Target, ribosome maturation factor RimP from Culicoidibacter larvae (the sequence may be one domain of it): MFVHEFIDSKHSEIEAIVKQQGAKLYEVSYVREAGNNILRVVVDTEKGIDLDTCVNISDALSVLLDEENTTDDEYFLDVCSPGAEKPLLDIDDVKAAIGNYIAFEFLVPTNGLDEIQGDLEAVNDDVLQVKYNQKGRFKTINVPYNEIKSIRLAVKF
Starting binder, a 67-residue minibinder and the first current lead: MSEKQRKAREFLKDPENREKLREALERANPGEVIEVESSDGDFSLEVEVREDDGSIRLIAPLGEPRR

Modelled complex:
Amino acid sequence: MFVHEFIDSKHSEIEAIVKQQGAKLYEVSYVREAGNNILRVVVDTEKGIDLDTCVNISDALSVLLDEENTTDDEYFLDVCSPGAEKPLLDIDDVKAAIGNYIAFEFLVPTNGLDEIQGDLEAVNDDVLQVKYNQKGRFKTINVPYNEIKSIRLAVKF
Amino acid sequence: MSEKQRKAREFLKDPENREKLREALERANPGEVIEVESSDGDFSLEVEVREDDGSIRLIAPLGEPRR
């Protein structure tokens, strides 16, 4: 069994392990970086990921993955946070981001725009109120969550 | 479980090793990587203080499938 197929088949178990350690699962991927094969498990906690959480997650995942088939390639587990530009995975994440600078993509480009970056001021009935700067003027857009393709925290320059 | 994976897990489960790592991480600057290698070269792992949010990143041998 190749690691990619294993990840797909075990995604629910991986998520459960992460939740048991008090974290939220953001991404599981298998990538090649700097000549190494990396199983990347992106997680976060309310207080931020610390050493003990990384170790506990790594240990539990090692046990789960011990069923791996034989292949020739060595790989590594990378347990990390999503960083400063954290994806907002559901409406609860979006609500928790009120007051933060965000970036979102429309499912279908709207008024010639495919992305907006701005301050998330409110979320009412799953409609986001976003204040953004267009050519030196602040504007506000109200966008339903179901019209958003992807949304993340963003860094204001 | 591969030998590298097992040794890395044993290293991280040792309270003394984990405390030494925690102390080193407290002194580390954001973006700084602490690399641990066994004396015989059997395994290595890295722990980093992430530059952008100060969180901890752990990269460890997961294992290798048998041939």

Every structure and every verdict on binding here is computed; nothing has been measured.

What happens if two neighbors on the binder's third strand change together, I56L and L58N? In the current lead, Ile56 pairs backbone to backbone with the target's Ile49 and rests against Asp50, Leu51 and Cys54. Leu58 lies against Cys54 and Val55 and pairs through its backbone with Val79. The predicted effect is strongly negative, so the lead stays as it is. The model no longer finds a reliable placement for the binder, which leaves no new contacts to read. Placing polar Asn where Leu meets nonpolar side chains is a plausible cause, but the two substitutions aren't separated.

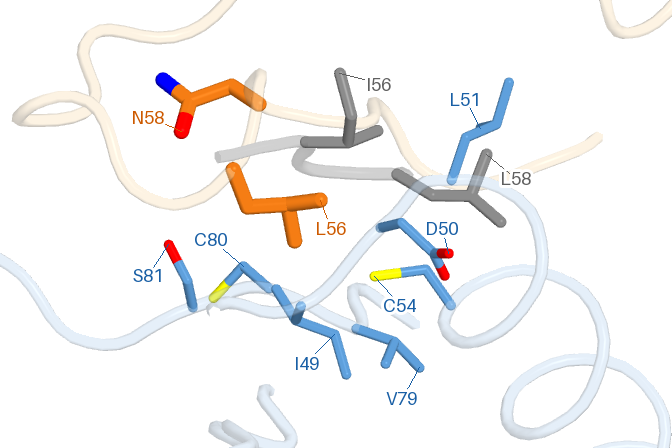
I56L and L58N on the binder, with the old side chains gray, the new ones orange, and the target's Ile49, Asp50, Leu51, Cys54, Val79, Cys80 and Ser81 blue. Only one of the repeated predictions is pictured each time, with dashes for its possible hydrogen bonds; the discussion ignores those that don't recur across predictions.

What does R50F do on the second strand? Arg50's side chain hydrogen-bonds to the target's Ser81, including its backbone. In silico, the variant underperforms the current lead by a wide margin, and the lead is kept. No dependable pose emerges. Phe can't make those side-chain hydrogen bonds, and it brings a bulky aromatic ring to a small polar residue. The ring may be the problem, though the prediction can't tell us which change matters more.

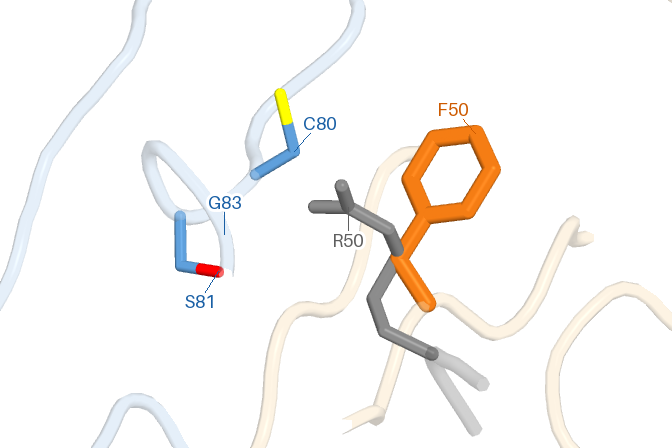
R50F, with the variant laid onto the earlier design's pose, beside the target's Cys80, Ser81 and Gly83.

Now move to the loop after that strand. How does D53P fare, when Asp53 hydrogen-bonds to the target's Ser81 and sits against Gly83? The substitution is predicted to be severely damaging, and the current lead doesn't change. Again the binder has no trustworthy position on the target. Pro has no polar side-chain group to replace Asp's hydrogen bond, and its ring restricts the backbone; either could contribute.

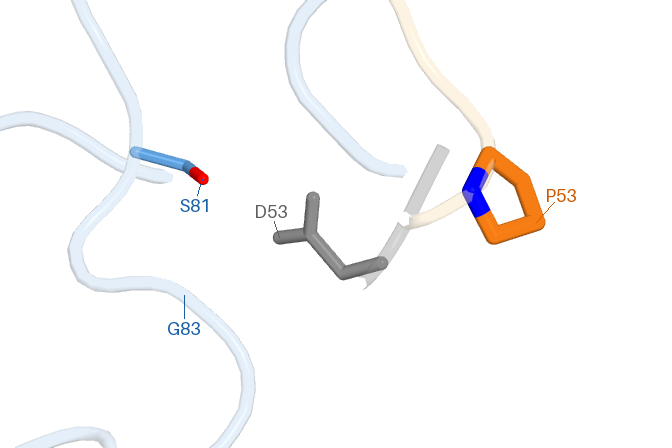
D53P, with the variant laid onto the earlier design's pose, beside the target's Ser81 and Gly83.

Take position 58 by itself: what does L58A do? Leu58 still covers the target's Cys54 and Val55, and its backbone still pairs with Val79. Predicted binding is greatly reduced, and the lead stands. The modelled complex loses its clear pose. Ala is nonpolar too, so polarity can't be the explanation here. The likelier one is size: Ala is too small to fill the space that Leu occupies.

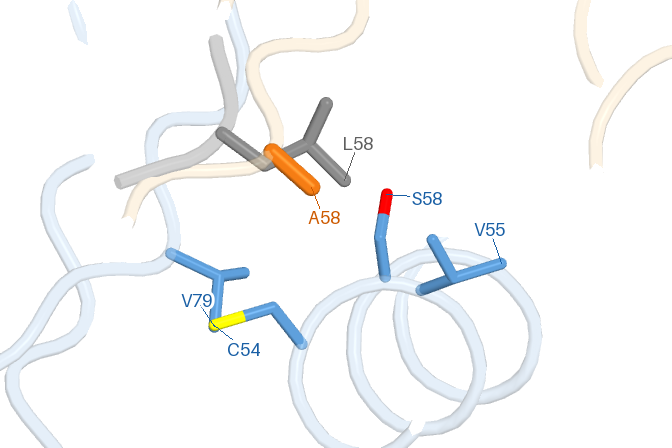
L58A, with the target's Cys54, Val55, Ser58 and Val79.

What about a residue with no steady contact at all? Glu46, on the second strand, is one, and the substitution is E46L. The modelled interaction gets stronger, and E46L becomes part of the current lead. Leu46 itself only grazes the target's Phe76. Elsewhere, Arg9 gains packing against Val63, while Arg18 loses its packing on Leu51, Arg50 one of its hydrogen bonds to Ser81, and Asp52 its packing on Gly83. That tally doesn't explain the gain. Exchanging a charge for a nonpolar side chain near an aromatic residue may help a little.

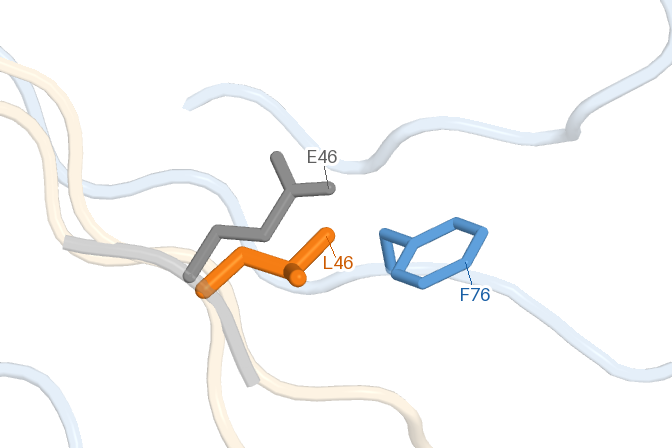
E46L, with the target's Phe76.

On the first helix, Lys4 forms a salt bridge with the target's Glu74. What follows from K4N, which gives up the positive charge? The predicted effect is positive, and the new lead carries K4N along with E46L. Asn4 hydrogen-bonds to Glu74, while Pro65 no longer rests against that same residue. So a polar link survives without the salt bridge. Why this should be better than the charged pair isn't clear from the contacts; Asn's smaller size may suit the spot.

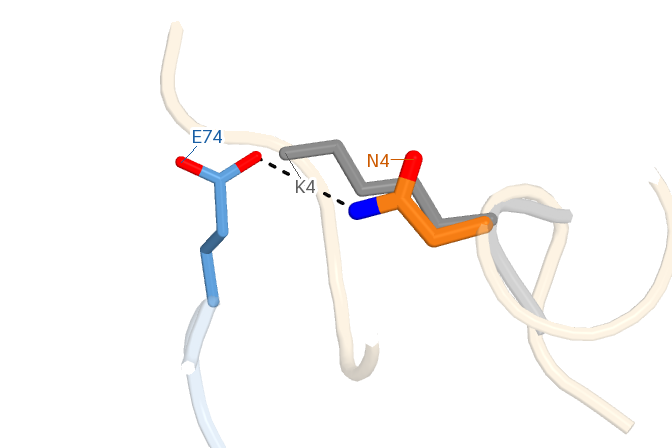
K4N, with the target's Glu74.

Gly63 sits in the binder's C-terminal loop, lightly touching the target's Asp72, Asp73, Glu74 and Tyr75. Three of those four are acidic, so what does G63K do? It underperforms the current lead in silico, which therefore remains in place. Lys63 makes only light contact with Asp73, Glu74 and Tyr75, and no salt bridge appears. Arg9 gains packing on Asp59, but Asn4 loses its hydrogen bond to Glu74 and Glu64 its backbone pairing with the same residue. A long side chain where there was none may simply crowd the loop.

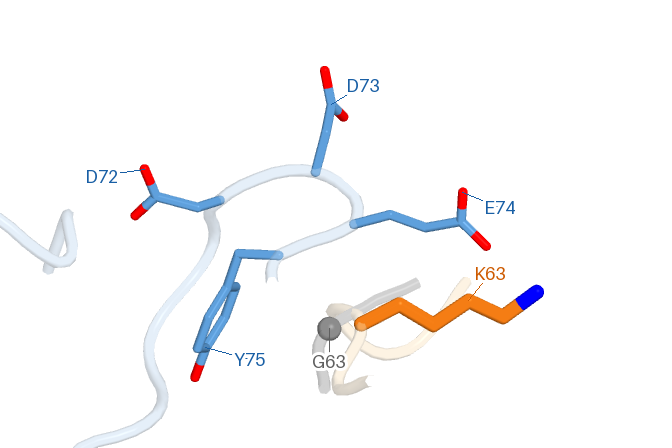
G63K, with the target's Asp72, Asp73, Glu74 and Tyr75.

Return to the third strand for a pair, L58S and I59W. Leu58 lies on the target's Cys54 and Val55 and pairs with Val79 through its backbone; Ile59 rests against Phe76 and Asp78. How does the double variant do? It is predicted to be heavily damaging, so neither substitution is kept. The model settles on no convincing pose. Ser is small and polar where Leu is large and nonpolar, which could account for much of this, but Trp59 arrives in the same round and its share is unknown.

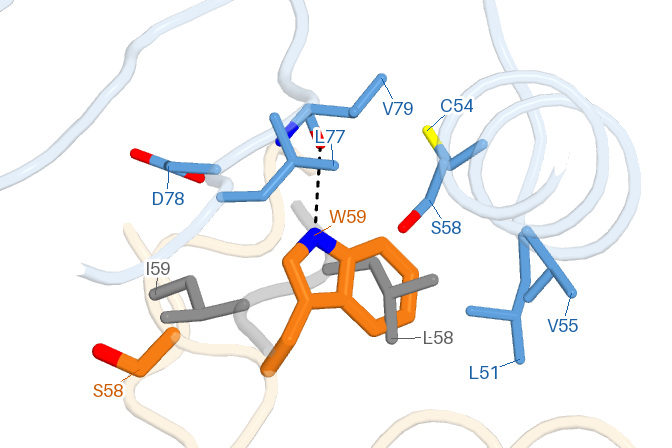
L58S and I59W, with the target's Leu51, Cys54, Val55, Ser58, Leu77, Asp78 and Val79.

Leu21, on the second helix, rests against the target's Leu51. What does the larger, aromatic side chain of L21F do there? Predicted binding falls sharply, and the current lead is retained. Yet this time the pose is clear, and Phe21 touches both Leu51 and Val55. Leu12 also reaches Ser58, and Arg18 hydrogen-bonds to Asn56, while Met1 loses its backbone hydrogen bond to Asp66. More contact, then, doesn't mean a better prediction. The added bulk may disturb the helix's fit, though the contacts alone don't account for so large a drop.

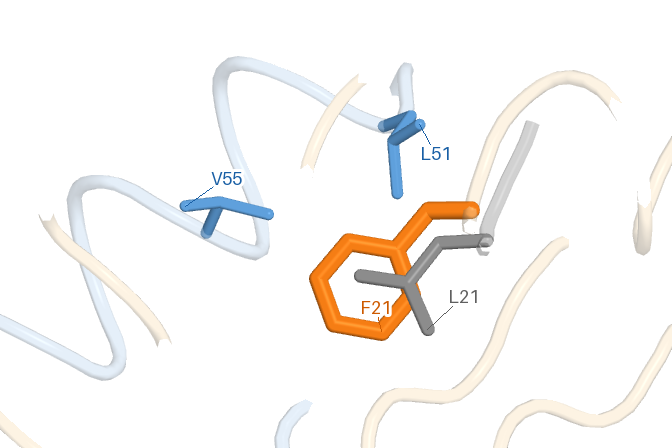
L21F, with the target's Leu51 and Val55.

What if I56L is paired with R66L? Ile56 packs against the target's Asp50, Leu51 and Cys54. Arg66, in the C-terminal loop, lies against Glu74 but also near the like-charged Arg32. The modelled interaction gets weaker, and the lead is unchanged. Leu56 keeps the same three packing partners, and Leu66 rests on Asp73 and Glu74. Replacing a positive charge with a nonpolar side chain beside two acidic residues could be costly, but this round can't divide the blame.

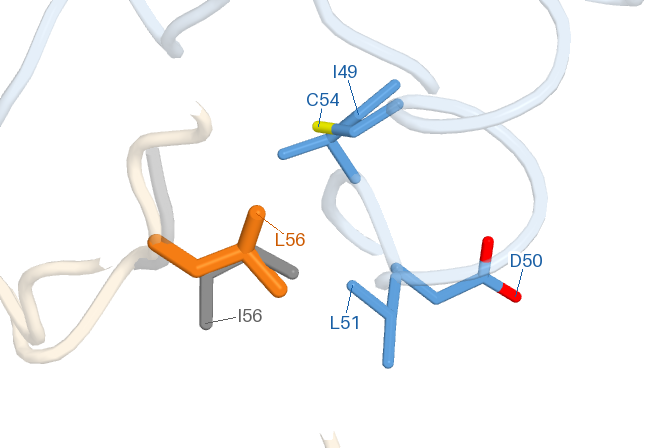
I56L, from the round that also includes R66L, with the target's Ile49, Asp50, Leu51 and Cys54.

Two strands change together next: R50M and A60V. Arg50's side chain hydrogen-bonds to the backbone of the target's Ser81, and Ala60 pairs backbone to backbone with Leu77. What does the pair do? It outperforms the current lead in silico, and both substitutions are carried forward. Met50 packs against Cys80 and Ser81, while Val60 keeps the pairing with Leu77. Ser55 now packs on Ile49 and hydrogen-bonds to its backbone, in place of its bond to Ser81; Asp53 loses its packing on Gly83 and lies near the like-charged Asp44. Met's flexible nonpolar side chain may suit Cys80, but the credit belongs to the pair.

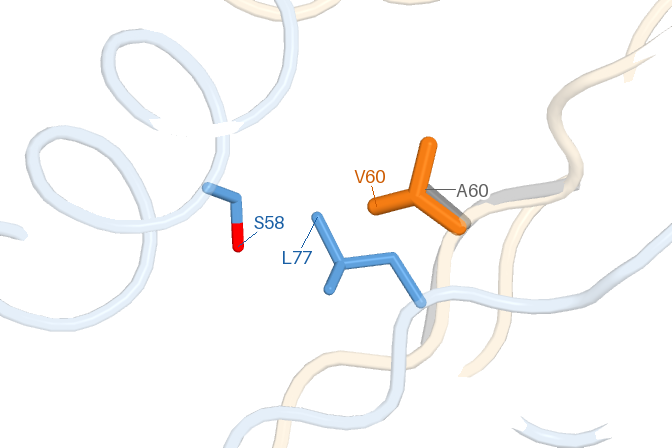
A60V, from the round that also includes R50M, with the target's Ser58 and Leu77.

Suppose position 56 loses a little bulk, through I56V. Ile56 pairs with the target's Ile49 through its backbone and packs on Ile49, Asp50, Leu51 and Cys54. Does the prediction move? Predicted binding is unchanged, and the lead keeps Ile56. Val56 holds the backbone pairing and every packing partner except Ile49. The two side chains are alike in shape and polarity, which probably explains the even result.

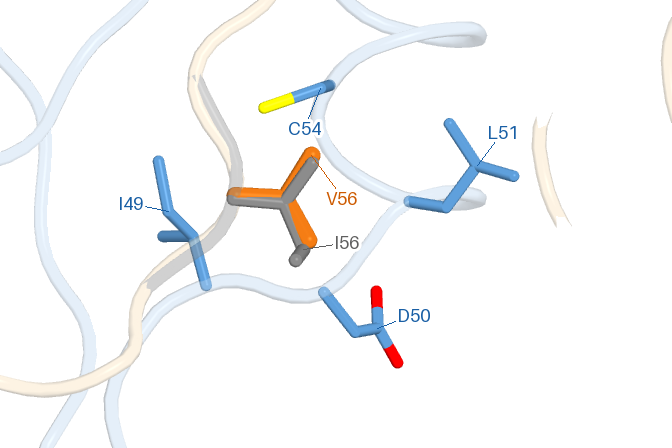
I56V, with the target's Ile49, Asp50, Leu51 and Cys54.

Position 4 comes up again with N4Y. Asn4 hydrogen-bonds to the target's Glu74; what does a Tyr do in its place? The predicted effect is strongly negative, and Asn4 stays in the lead. No reliable pose is found. Tyr also carries a polar group, so lost polarity is a poor explanation. Its large aromatic ring is the likelier obstacle.

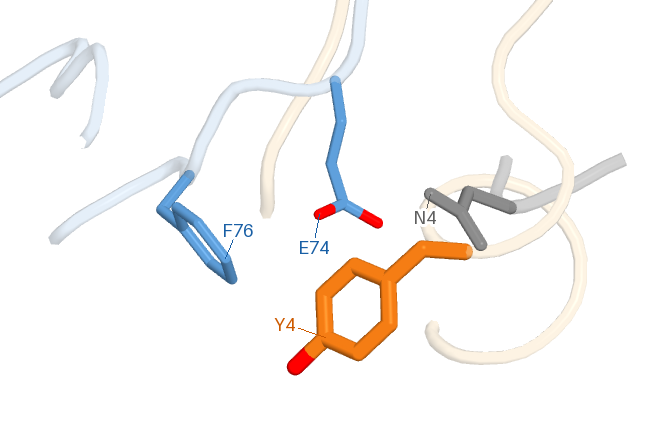
N4Y, with the variant laid onto the earlier design's pose, beside the target's Glu74 and Phe76.

One position further along the first helix, Gln5 hydrogen-bonds to the target's Ser62, including its backbone, and packs on Ser62 and Asp66. With an acidic neighbor so close, what does Q5R do? Predicted binding is reduced, and the current lead holds. Arg5 does form a salt bridge with Asp66 and still packs on both residues, but the hydrogen bonds to Ser62 are gone. The new charge pair apparently doesn't repay their loss.

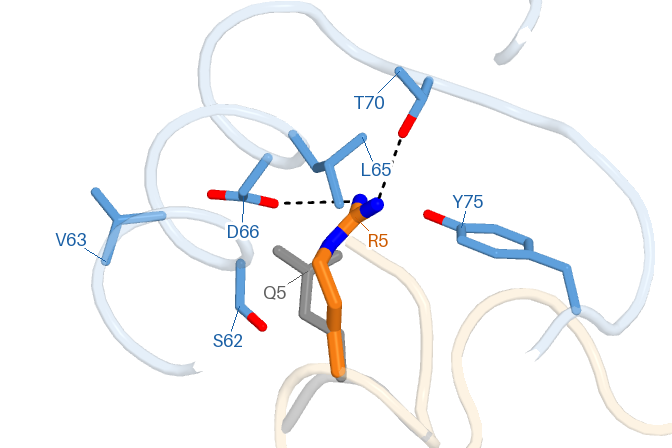
Q5R, with the target's Ser62, Val63, Leu65, Asp66, Thr70 and Tyr75.

What if the charge stays and only its carrier changes, as in R57K? On the third strand, Arg57 forms a salt bridge with the target's Asp78 and packs on Cys80, with the like-charged Arg40 nearby. The variant underperforms the current lead in silico and isn't adopted. Lys57 keeps the salt bridge, the Cys80 contact and the nearby Arg40, and adds packing on Asp78. The losses lie elsewhere: Met50 no longer packs on Cys80 or Ser81, nor Asp52 on Gly83, although Asp53 regains Gly83 and Ser55 regains its hydrogen bond to Ser81. Losing Met50's contacts may be part of the cost.

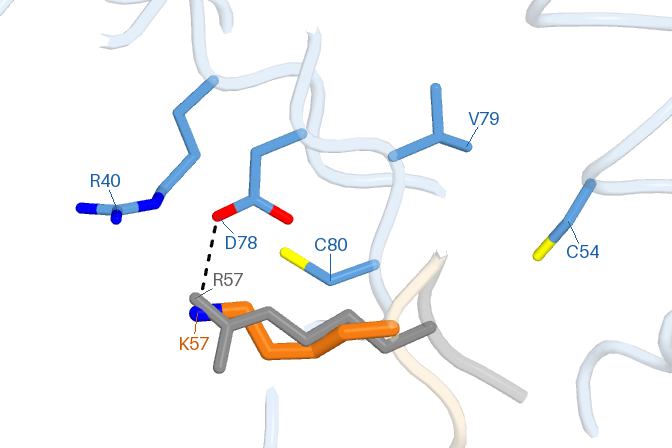
R57K, with the target's Arg40, Cys54, Asp78, Val79 and Cys80.

On the second helix, Leu25 rests against the target's Leu51. What does the shorter side chain of L25V change? In the prediction, nothing that matters: the substitution is tolerated, and the lead remains as it was. Val25 still packs on Leu51, although Ile56 loses its contact with Ile49 and Leu58 its contact with Cys54. One nonpolar side chain stands in for another, which fits the neutral result.

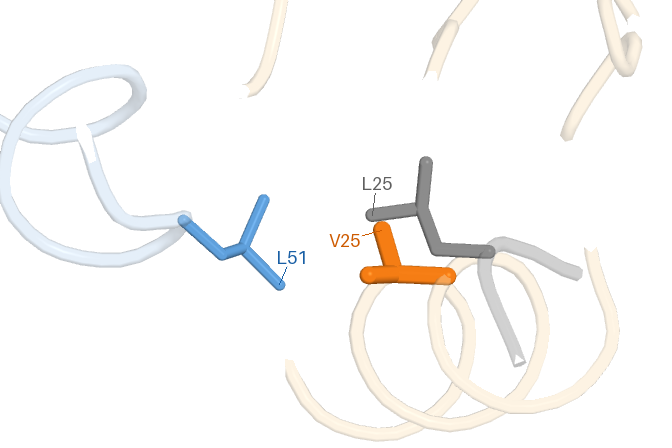
L25V, with the target's Leu51.

Ser39 lies in a loop and has no steady contact with the target. What does S39T do? It leaves the predicted binding level with the current lead, which is kept. Thr39 has no steady contact either. A small polar residue replaces another away from the interface, so little effect is expected.

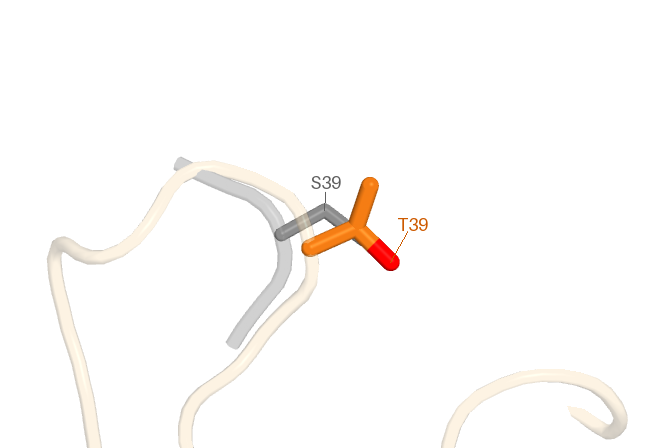
S39T, where no target residue is close enough to be drawn.

In the C-terminal loop, Glu64 pairs through its backbone with the target's Asp72 and Glu74. How does the shorter acid of E64D compare? The modelled interaction is neither stronger nor weaker, and Glu64 remains in the lead. Asp64 makes the same backbone pairings. Both side chains are acidic, and the recorded contacts run through the backbone, so an even result makes sense.

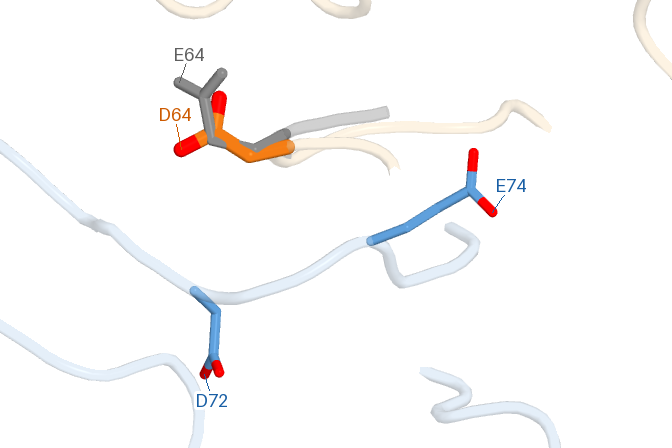
E64D, with the target's Asp72 and Glu74.

Finally, what do E16R and I56V do together? Glu16, on the second helix, has no steady contact with the target, while Ile56 has the backbone pairing and packing described before. The pair is predicted to be tolerated, matching the current lead without replacing it. Arg16 finds no steady contact, and Val56 again gives up only the packing on Ile49. Reversing a charge away from the interface seems to matter little here.

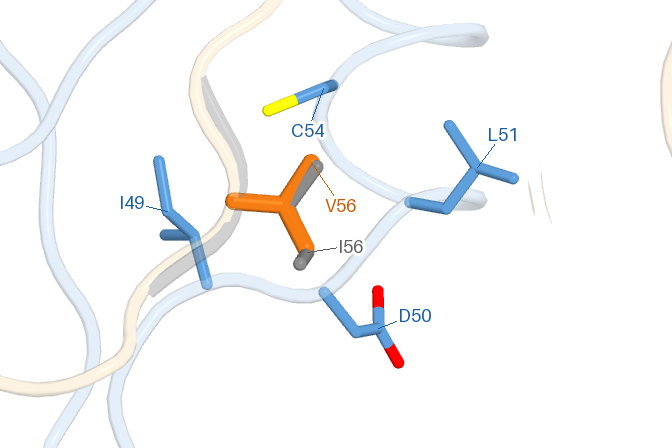
I56V, from the round that also includes E16R, with the target's Ile49, Asp50, Leu51 and Cys54.

The last lead standing is therefore the starting design with E46L, K4N, R50M and A60V, and it is predicted to bind far better than the start.

Final design: MSENQRKAREFLKDPENREKLREALERANPGEVIEVESSDGDFSLLVEVMEDDGSIRLIVPLGEPRR

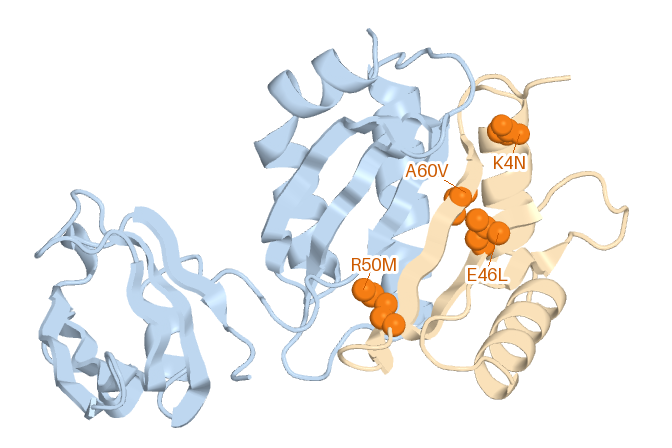
The whole final complex, with the target pale blue, the binder pale orange, and the side chains that differ from the start shown as orange spheres.

So what does this target want from a binder? The predictions favor a third strand that pairs with the target's backbone and presses nonpolar side chains onto Leu51, Cys54 and Val55. Position 58 is the most demanding: keep Leu, since Ala alone is heavily penalized and the rounds with Asn or Ser fail too. Position 56 accepts Ile or Val; Leu appears only in losing pairs, so its own effect is unsettled. On the second helix, position 25 takes Leu or Val against Leu51, but position 21 favors Leu over Phe.

Polar positions need a particular side chain, not just a suitable charge. Asn is favored at 4, over both Lys and Tyr, to meet Glu74. Gln is favored at 5 for Ser62, and Arg over Lys at 57, beside Asp78. Position 64 accepts either acid. Near Ser81 and Gly83, the predictions favor keeping Asp53 and avoiding Pro there. Met at 50 does well together with Val60, whereas Phe at 50 does badly. Leu at 46 helps, for reasons the contacts leave open.

What is best avoided? Large aromatic rings at 4, 21 and 50, a Lys in place of Gly63, and a polar or undersized residue at 58. Don't trust a new contact on its own, either: Arg5 gains a salt bridge and Phe21 gains packing, yet both are predicted to bind worse.